# Side-chain swaps in a minibinder against a Porphyromonas pyrophosphokinase

The target is 2-amino-4-hydroxy-6-hydroxymethyldihydropteridine pyrophosphokinase, a folate-pathway enzyme, from an unclassified Porphyromonas.

Target sequence: MTLRANGIHWMVLTIGSNTDAPRHVAYVERALGEHFSVCKATQPVQTAPIDFPYASADFTNIVLVAKTTLSQNEVYTILKQLETDCGRTPQSRQIHPELVPMDLDLIVWDGEVCKPRDLTRPYVQSGLAALGVEITDEH

Starting 64-residue binder: EEFVFFFDDLSEEEREYLRSLLESPGDHTVIFDLSSFSEEGRSFFNVLFFLALDRGIKIILRRK

Here is the predicted structure of the unmutated complex.
């Protein structure tokens, strides 16, 4: 029997961008591979904005499964830094709220759903299914 | 289609059976019931989850 080593975590991340998406997605995919072990990722898909109060371009979305030895808080810190690297800052959100150069979300951490509403979105469910994973939330 | 559940009190025989199921050839679907895990149960779930993911086995995670 192979036992899990403590400190190895699995997670589901989502990538979203509606601004210069090919460049920002390429940057983030590379950086995620440098920080984490990316196990599987979907091809990019185009989606209409979801729960977004601004007229905007469609989003490019990716769903991926990764593992890491970092803590959950360290992951959040890295994701925020990568968003900032792509130009998403408090200032840019105030000036250009319709432009989302990068939105990185941690959806699932070690089997716990961090963002239940995001998990129900069609592109997230379709993306996970393409990776061979289905997550259901039964109350 | 096959069902797999994780609990802290799984015997060593049950754990070995689940591992061998995921290692066997064929088109399998594995269902993990995440309703209640201790840290030890979550650790074993992570082992089987990575094994299934690596082998391209279809995984269904059920939250209670």

The target site combines strand residues, including W10, C39, K40, V65, K67 and V133 to T136, with loops around I8, D110 and the C-terminus. The starting binder has no reliably modelled position against it. Every structure and binding effect here is computed, not measured.

## Step 1: R62N

Binder R62 lies in strand 3, with no contacts yet assignable. What does a shorter, neutral asparagine do?

Predicted affinity rises, and this becomes the best design so far. N62 hydrogen-bonds to the backbone of target E138, which may help position the strand.

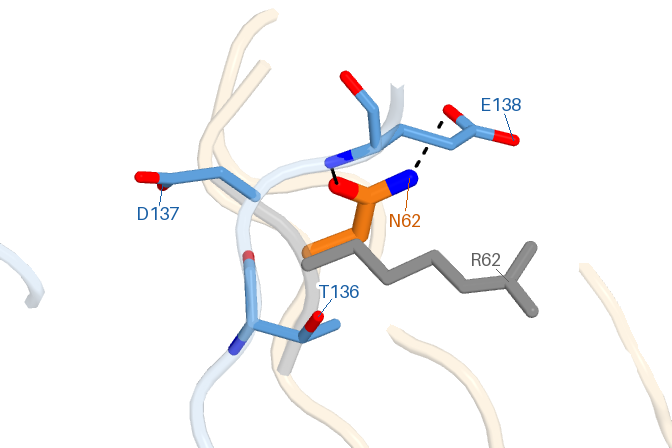
R62N, with the old side chain gray, the new one orange, and target T136, D137 and E138 blue. Each close-up shows one of several predicted models, with close polar atoms joined by dashes; a bond that most other predictions lack is treated as absent in the text.

## Step 2: F49Y and F50V

In binder helix 2, F49 rests against target W10 and V65, and F50 against target I8, W10, C39 and K67. What if the first gains a hydroxyl and the second shrinks?

The variant scores far below the best design so far and cannot be placed reliably. Burying a hydroxyl, losing hydrophobic coverage, or both could be responsible.

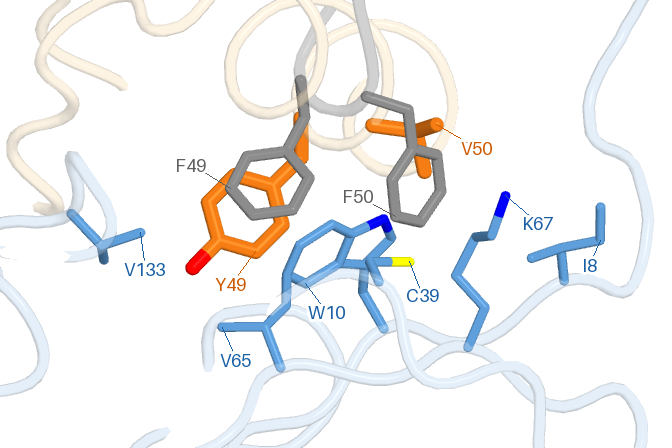
F49Y and F50V near target I8, W10, V65 and K67.

## Step 3: N46H and L53A

Also in helix 2, N46 hydrogen-bonds to target I8's backbone, while L53 contacts target K40 and V65 and makes a backbone hydrogen bond to that lysine. How do histidine and alanine compare?

Predicted affinity falls sharply, and the binding mode becomes uncertain. Histidine may misalign the hydrogen bond, and alanine probably cannot fill leucine's space.

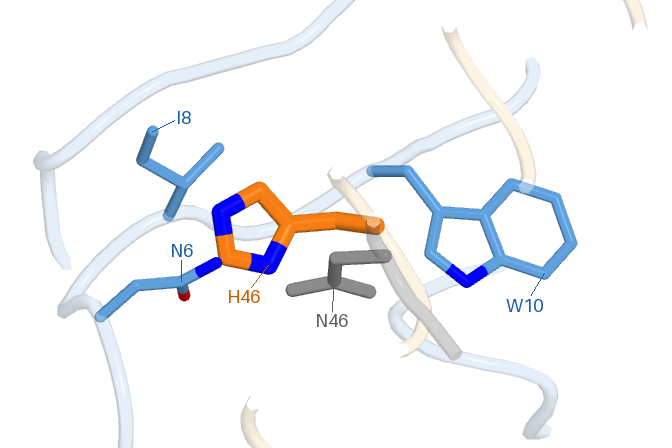
N46H, overlaid on the earlier design's pose, near target N6, I8 and W10.

## Step 4: E39S and N46Y

Binder E39, in helix 2, touches target L3, and N46 bonds to target I8. What happens with a small serine and a large tyrosine?

This step scores below the best design so far, with no dependable placement. Tyrosine may fit poorly in the amide's space, though E39S could also contribute.

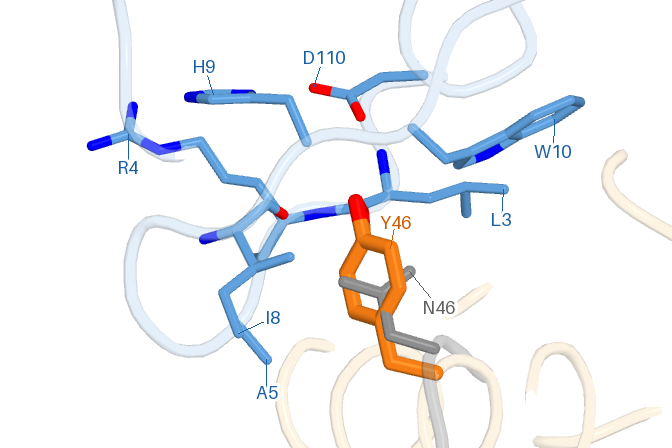
N46Y near target I8, H9, W10 and D110.

## Step 5: L61R and N62S

In binder strand 3, L61 pairs its backbone with target E134 and T136 and lays its side chain against target W10 and I135. Its neighbour N62 bonds to target E138. Do arginine and serine suit these places?

Predicted affinity falls steeply, leaving no trustworthy complex. A charge on that hydrophobic surface is a plausible cause, but the serine's effect cannot be separated out.

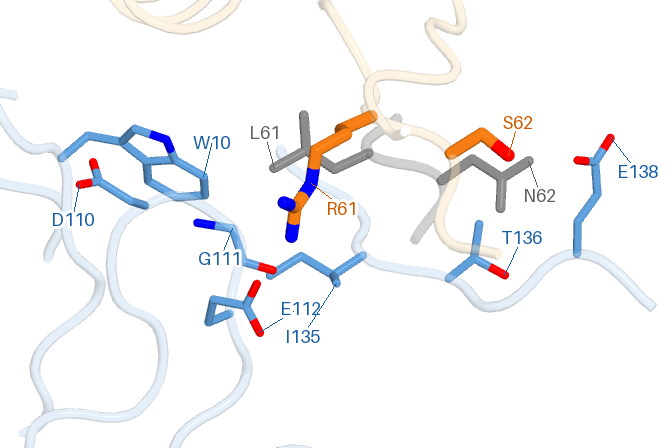
L61R and N62S, overlaid on the earlier design's pose, near target W10, I135 and E138.

## Step 6: I59M and I60N

On the same strand, I59 shares backbone hydrogen bonds with target G132 and E134, while I60 grazes target E134 and T136. Do their side chains matter?

The pair scores far below the best design so far, and the docking becomes unclear. Beta-branched isoleucine favors strands, so these swaps may destabilize the shape that pairing requires.

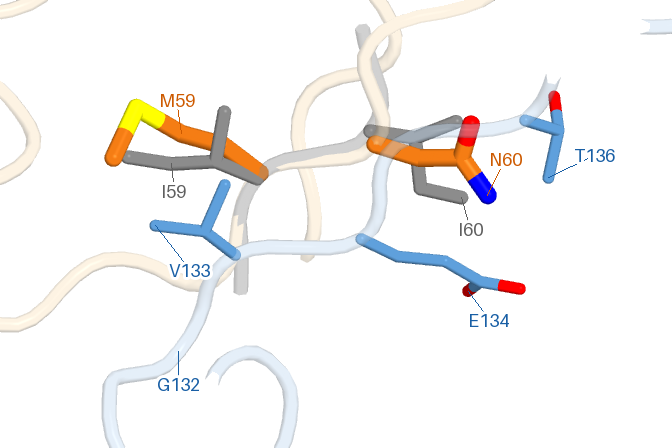
I59M and I60N beside target G132, V133, E134 and T136.

## Step 7: S43Q, F50L and K64R

In helix 2, S43 brushes target A5, and F50 covers target I8, W10, C39 and K67. The binder's terminal K64 touches target D137. What comes of changing all three?

Predicted affinity rises, and all three swaps are carried forward. Q43 has no lasting contact, L50 retains target I8, W10 and K67, and R64 keeps target D137 while adding target H139, including a backbone hydrogen bond. Binder N46 now also nestles against target W10 and D110. The helix may seat better, but no single swap can claim the gain.

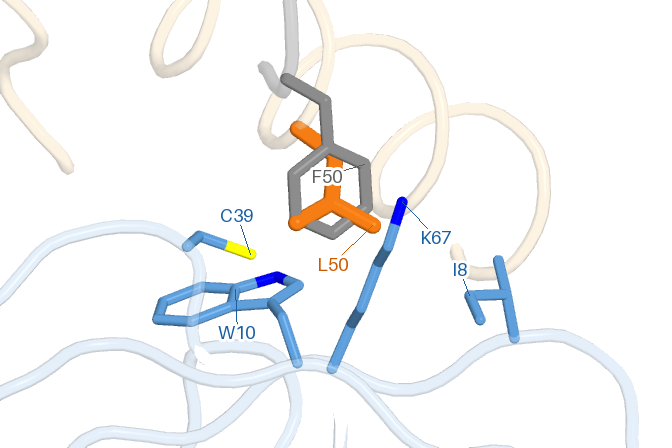
F50L near target I8, W10, C39 and K67.

## Step 8: L18V and V47E

L18, in binder helix 1, has no persistent target contact, and V47, in helix 2, only skims target I8. Can such peripheral positions make a difference?

The variant scores above the best design so far and replaces it. Neither new residue steadily engages the target. Binder F45 gains contact with target G111, while L53 loses its hydrogen bond to target K40 and R64 its packing against target D137 and H139. These shifts do not readily explain the gain.

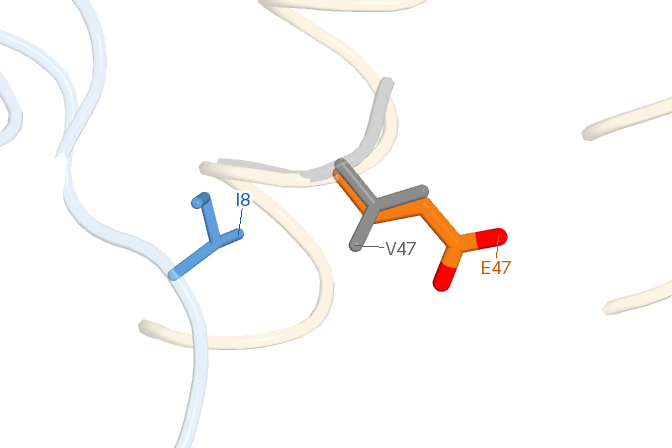
V47E near target I8.

## Step 9: N46Q and F49M

Binder N46 now hydrogen-bonds to target I8, W10 and D110, and F49 contacts target W10, V65 and V133. How do a longer amide and a flexible hydrophobic chain fare?

Predicted affinity falls a long way, and no clear arrangement emerges. Glutamine may overshoot the hydrogen-bond partners, and methionine lacks the ring's flat face.

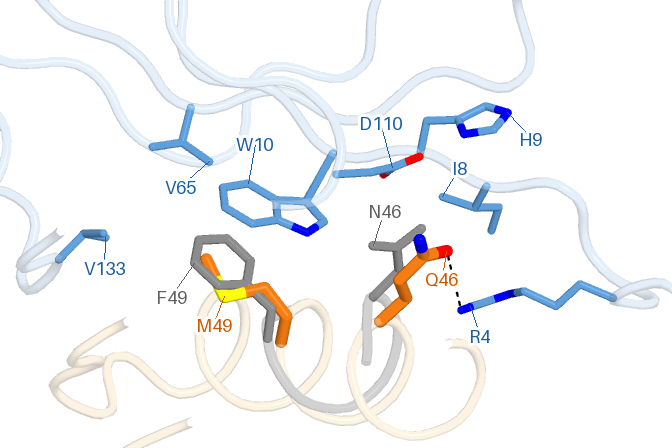
N46Q and F49M near target I8, W10, V65, D110 and V133.

## Step 10: F49L and N62F

Binder F49 sits against target W10, V65 and V133, while N62 now bonds to target T136 and touches target E138. What if one loses a ring and the other gains one?

The result scores far below the best design so far, its position unresolved. Leucine may underfill the patch, and phenylalanine's side chain cannot replace an amide's hydrogen bonding.

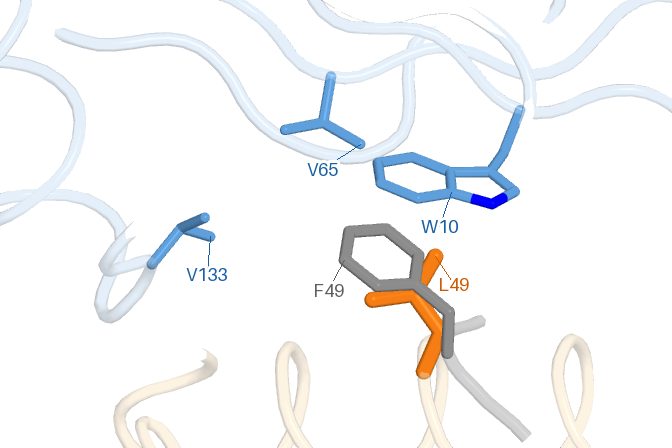
F49L near target W10, V65 and V133.

## Step 11: N46Y, I60K and L61W

Binder N46 and L61 both meet target W10, while I60 lightly touches target E134 and T136. How does the site take two large aromatics and a lysine?

Predicted affinity falls heavily, and the contacts cannot be trusted. Crowding around target W10 is plausible, as is a less stable binder strand.

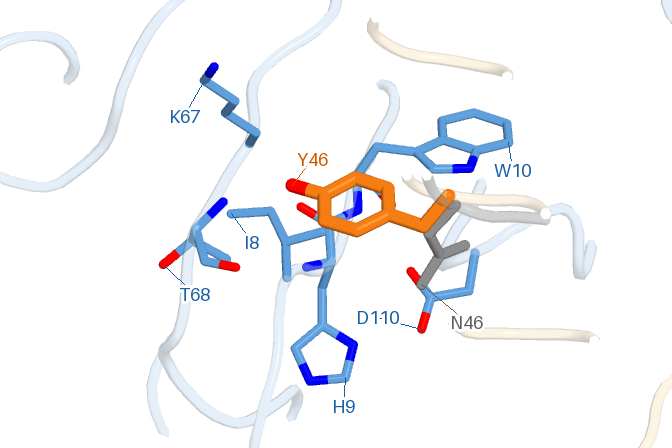
N46Y, overlaid on the earlier design's pose, near target I8, W10 and D110.

## Step 12: L50V and K58M

Binder L50 leans on target I8, W10 and K67, while K58, in strand 3, just reaches target G132 and E134. What do valine and methionine bring?

This step scores far below the best design so far, without a settled binding mode. Valine is shorter than leucine and less suited to helices, a possible link to step 2, although neither step isolates it.

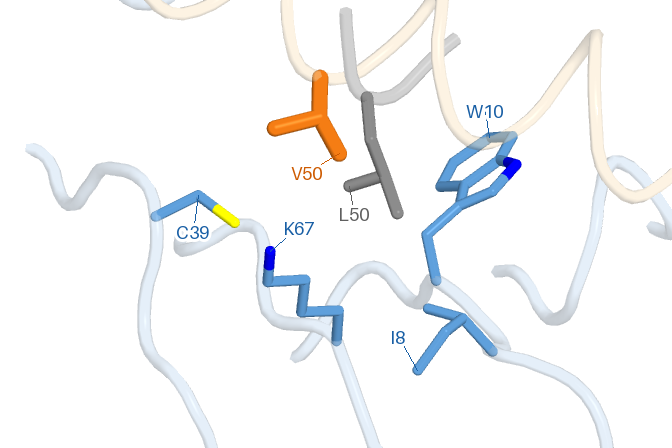
L50V near target I8, W10, C39 and K67.

## Step 13: N46D and L50V

Binder N46 bonds to target I8, W10 and D110, beside L50's hydrophobic contacts. What if valine comes with aspartate, which preserves asparagine's shape?

Predicted affinity falls greatly, and placement is again uncertain. Besides any cost of valine, charged aspartate lacks the amide's hydrogen-bond donor and may repel target D110.

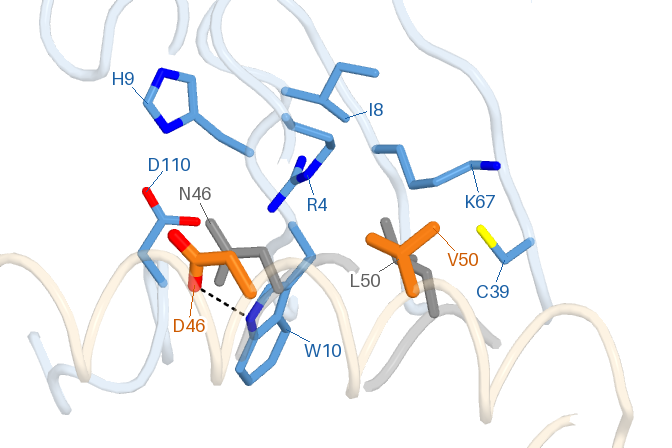
N46D and L50V near target I8, W10, K67 and D110.

## Step 14: L34I

L34, in a binder loop, touches target G111. Does moving its branch point matter?

Predicted affinity is about unchanged, and the swap is not kept. I34 preserves the contact, suggesting either shape fits. Binder R63 gains a salt bridge to target E112 but loses contact with target I135.

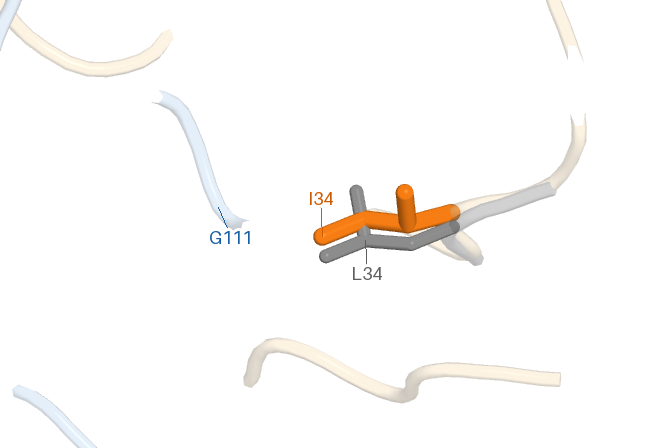
L34I beside target G111.

## Step 15: F49K and K58L

Binder F49 covers target W10, V65 and V133, while K58 hardly meets target G132 and E134. What happens when the positive charge moves from position 58 to 49?

The variant scores far below the best design so far and lacks a credible docking. Lysine probably suits this nonpolar patch poorly, though K58L may share responsibility.

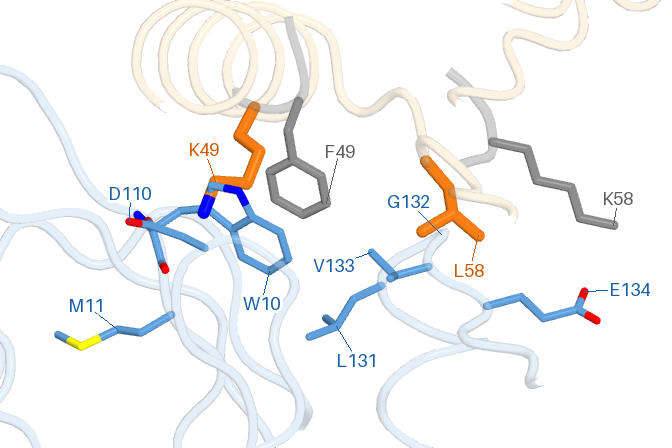
F49K and K58L, overlaid on the earlier design's pose, near target W10, G132, V133 and E134.

## Step 16: R19V and L48A

Neither R19, in binder helix 1, nor L48, in helix 2, consistently touches the target. What does shrinking both do?

Predicted affinity rises, and both swaps stay. They add no steady contacts, while binder L53 loses contact with target C39 and N62 its hydrogen bond to target T136. The contacts leave this gain unexplained.

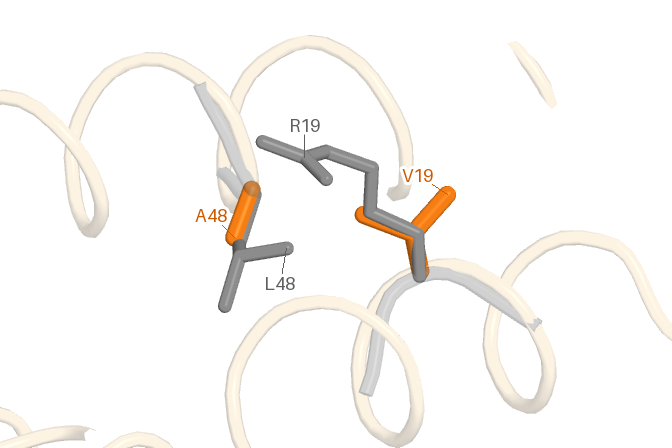
R19V and L48A, with no target residue close enough to draw.

## Step 17: L21V and E40D

Binder L21, in helix 1, and E40, in helix 2, also lack stable target contacts. What follows when each loses a carbon?

The pair scores above the best design so far and is kept. Neither new residue holds a target contact, and a hydrogen bond that binder Q43 has by now made to target I8's backbone disappears. An effect through the binder's own fold is possible, but unproven.

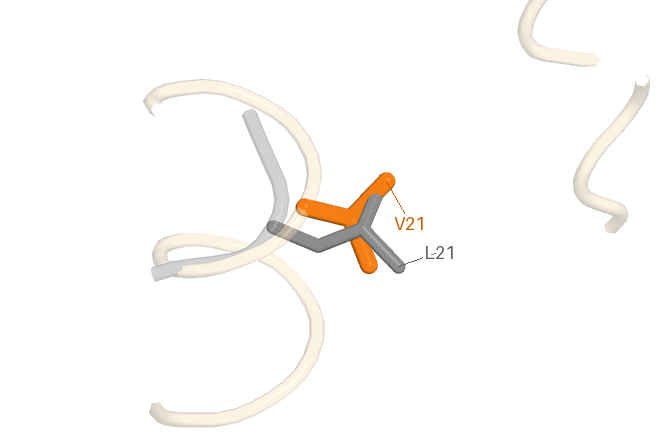
L21V, with no target residue close enough to draw.

## The resulting design

The design from step 17 is the best overall, carrying L18V, R19V, L21V, E40D, S43Q, V47E, L48A, F50L, R62N and K64R. It scores far above the start, and its interface is modelled with confidence.

Final sequence: EEFVFFFDDLSEEEREYVVSVLESPGDHTVIFDLSSFSEDGRQFFNEAFLLALDRGIKIILNRR

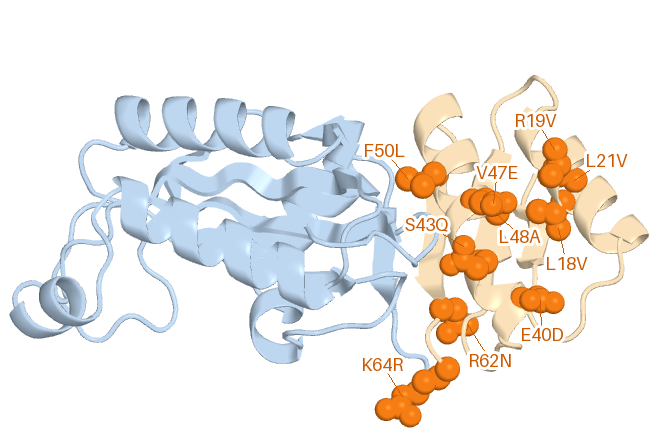
The final complex, with the target pale blue, the binder pale orange and side chains that differ from the start as orange spheres.

## What this target wants

The predictions favor a helix and a strand that together surround target W10. On the helix, they favor hydrophobic F45, F49, L50 and L53, with a small, neutral N46 bonding to target I8, W10 and D110. On the strand, I59 and L61 pair with the target backbone at G132, E134 and T136, and L61 also covers target W10 and I135. At the rim, binder R42 and R63 form salt bridges with target E112 and D137, respectively. Asparagine is favored over arginine at binder position 62, although its contacts do not persist.

The predictions argue against replacing binder N46 or F49, shrinking position 50 to valine or 53 to alanine, removing the strand's isoleucines, or putting charge or extra bulk at 61. Each warning is inferred from combined swaps. The favored approach is to preserve this core and vary the positions around and away from it.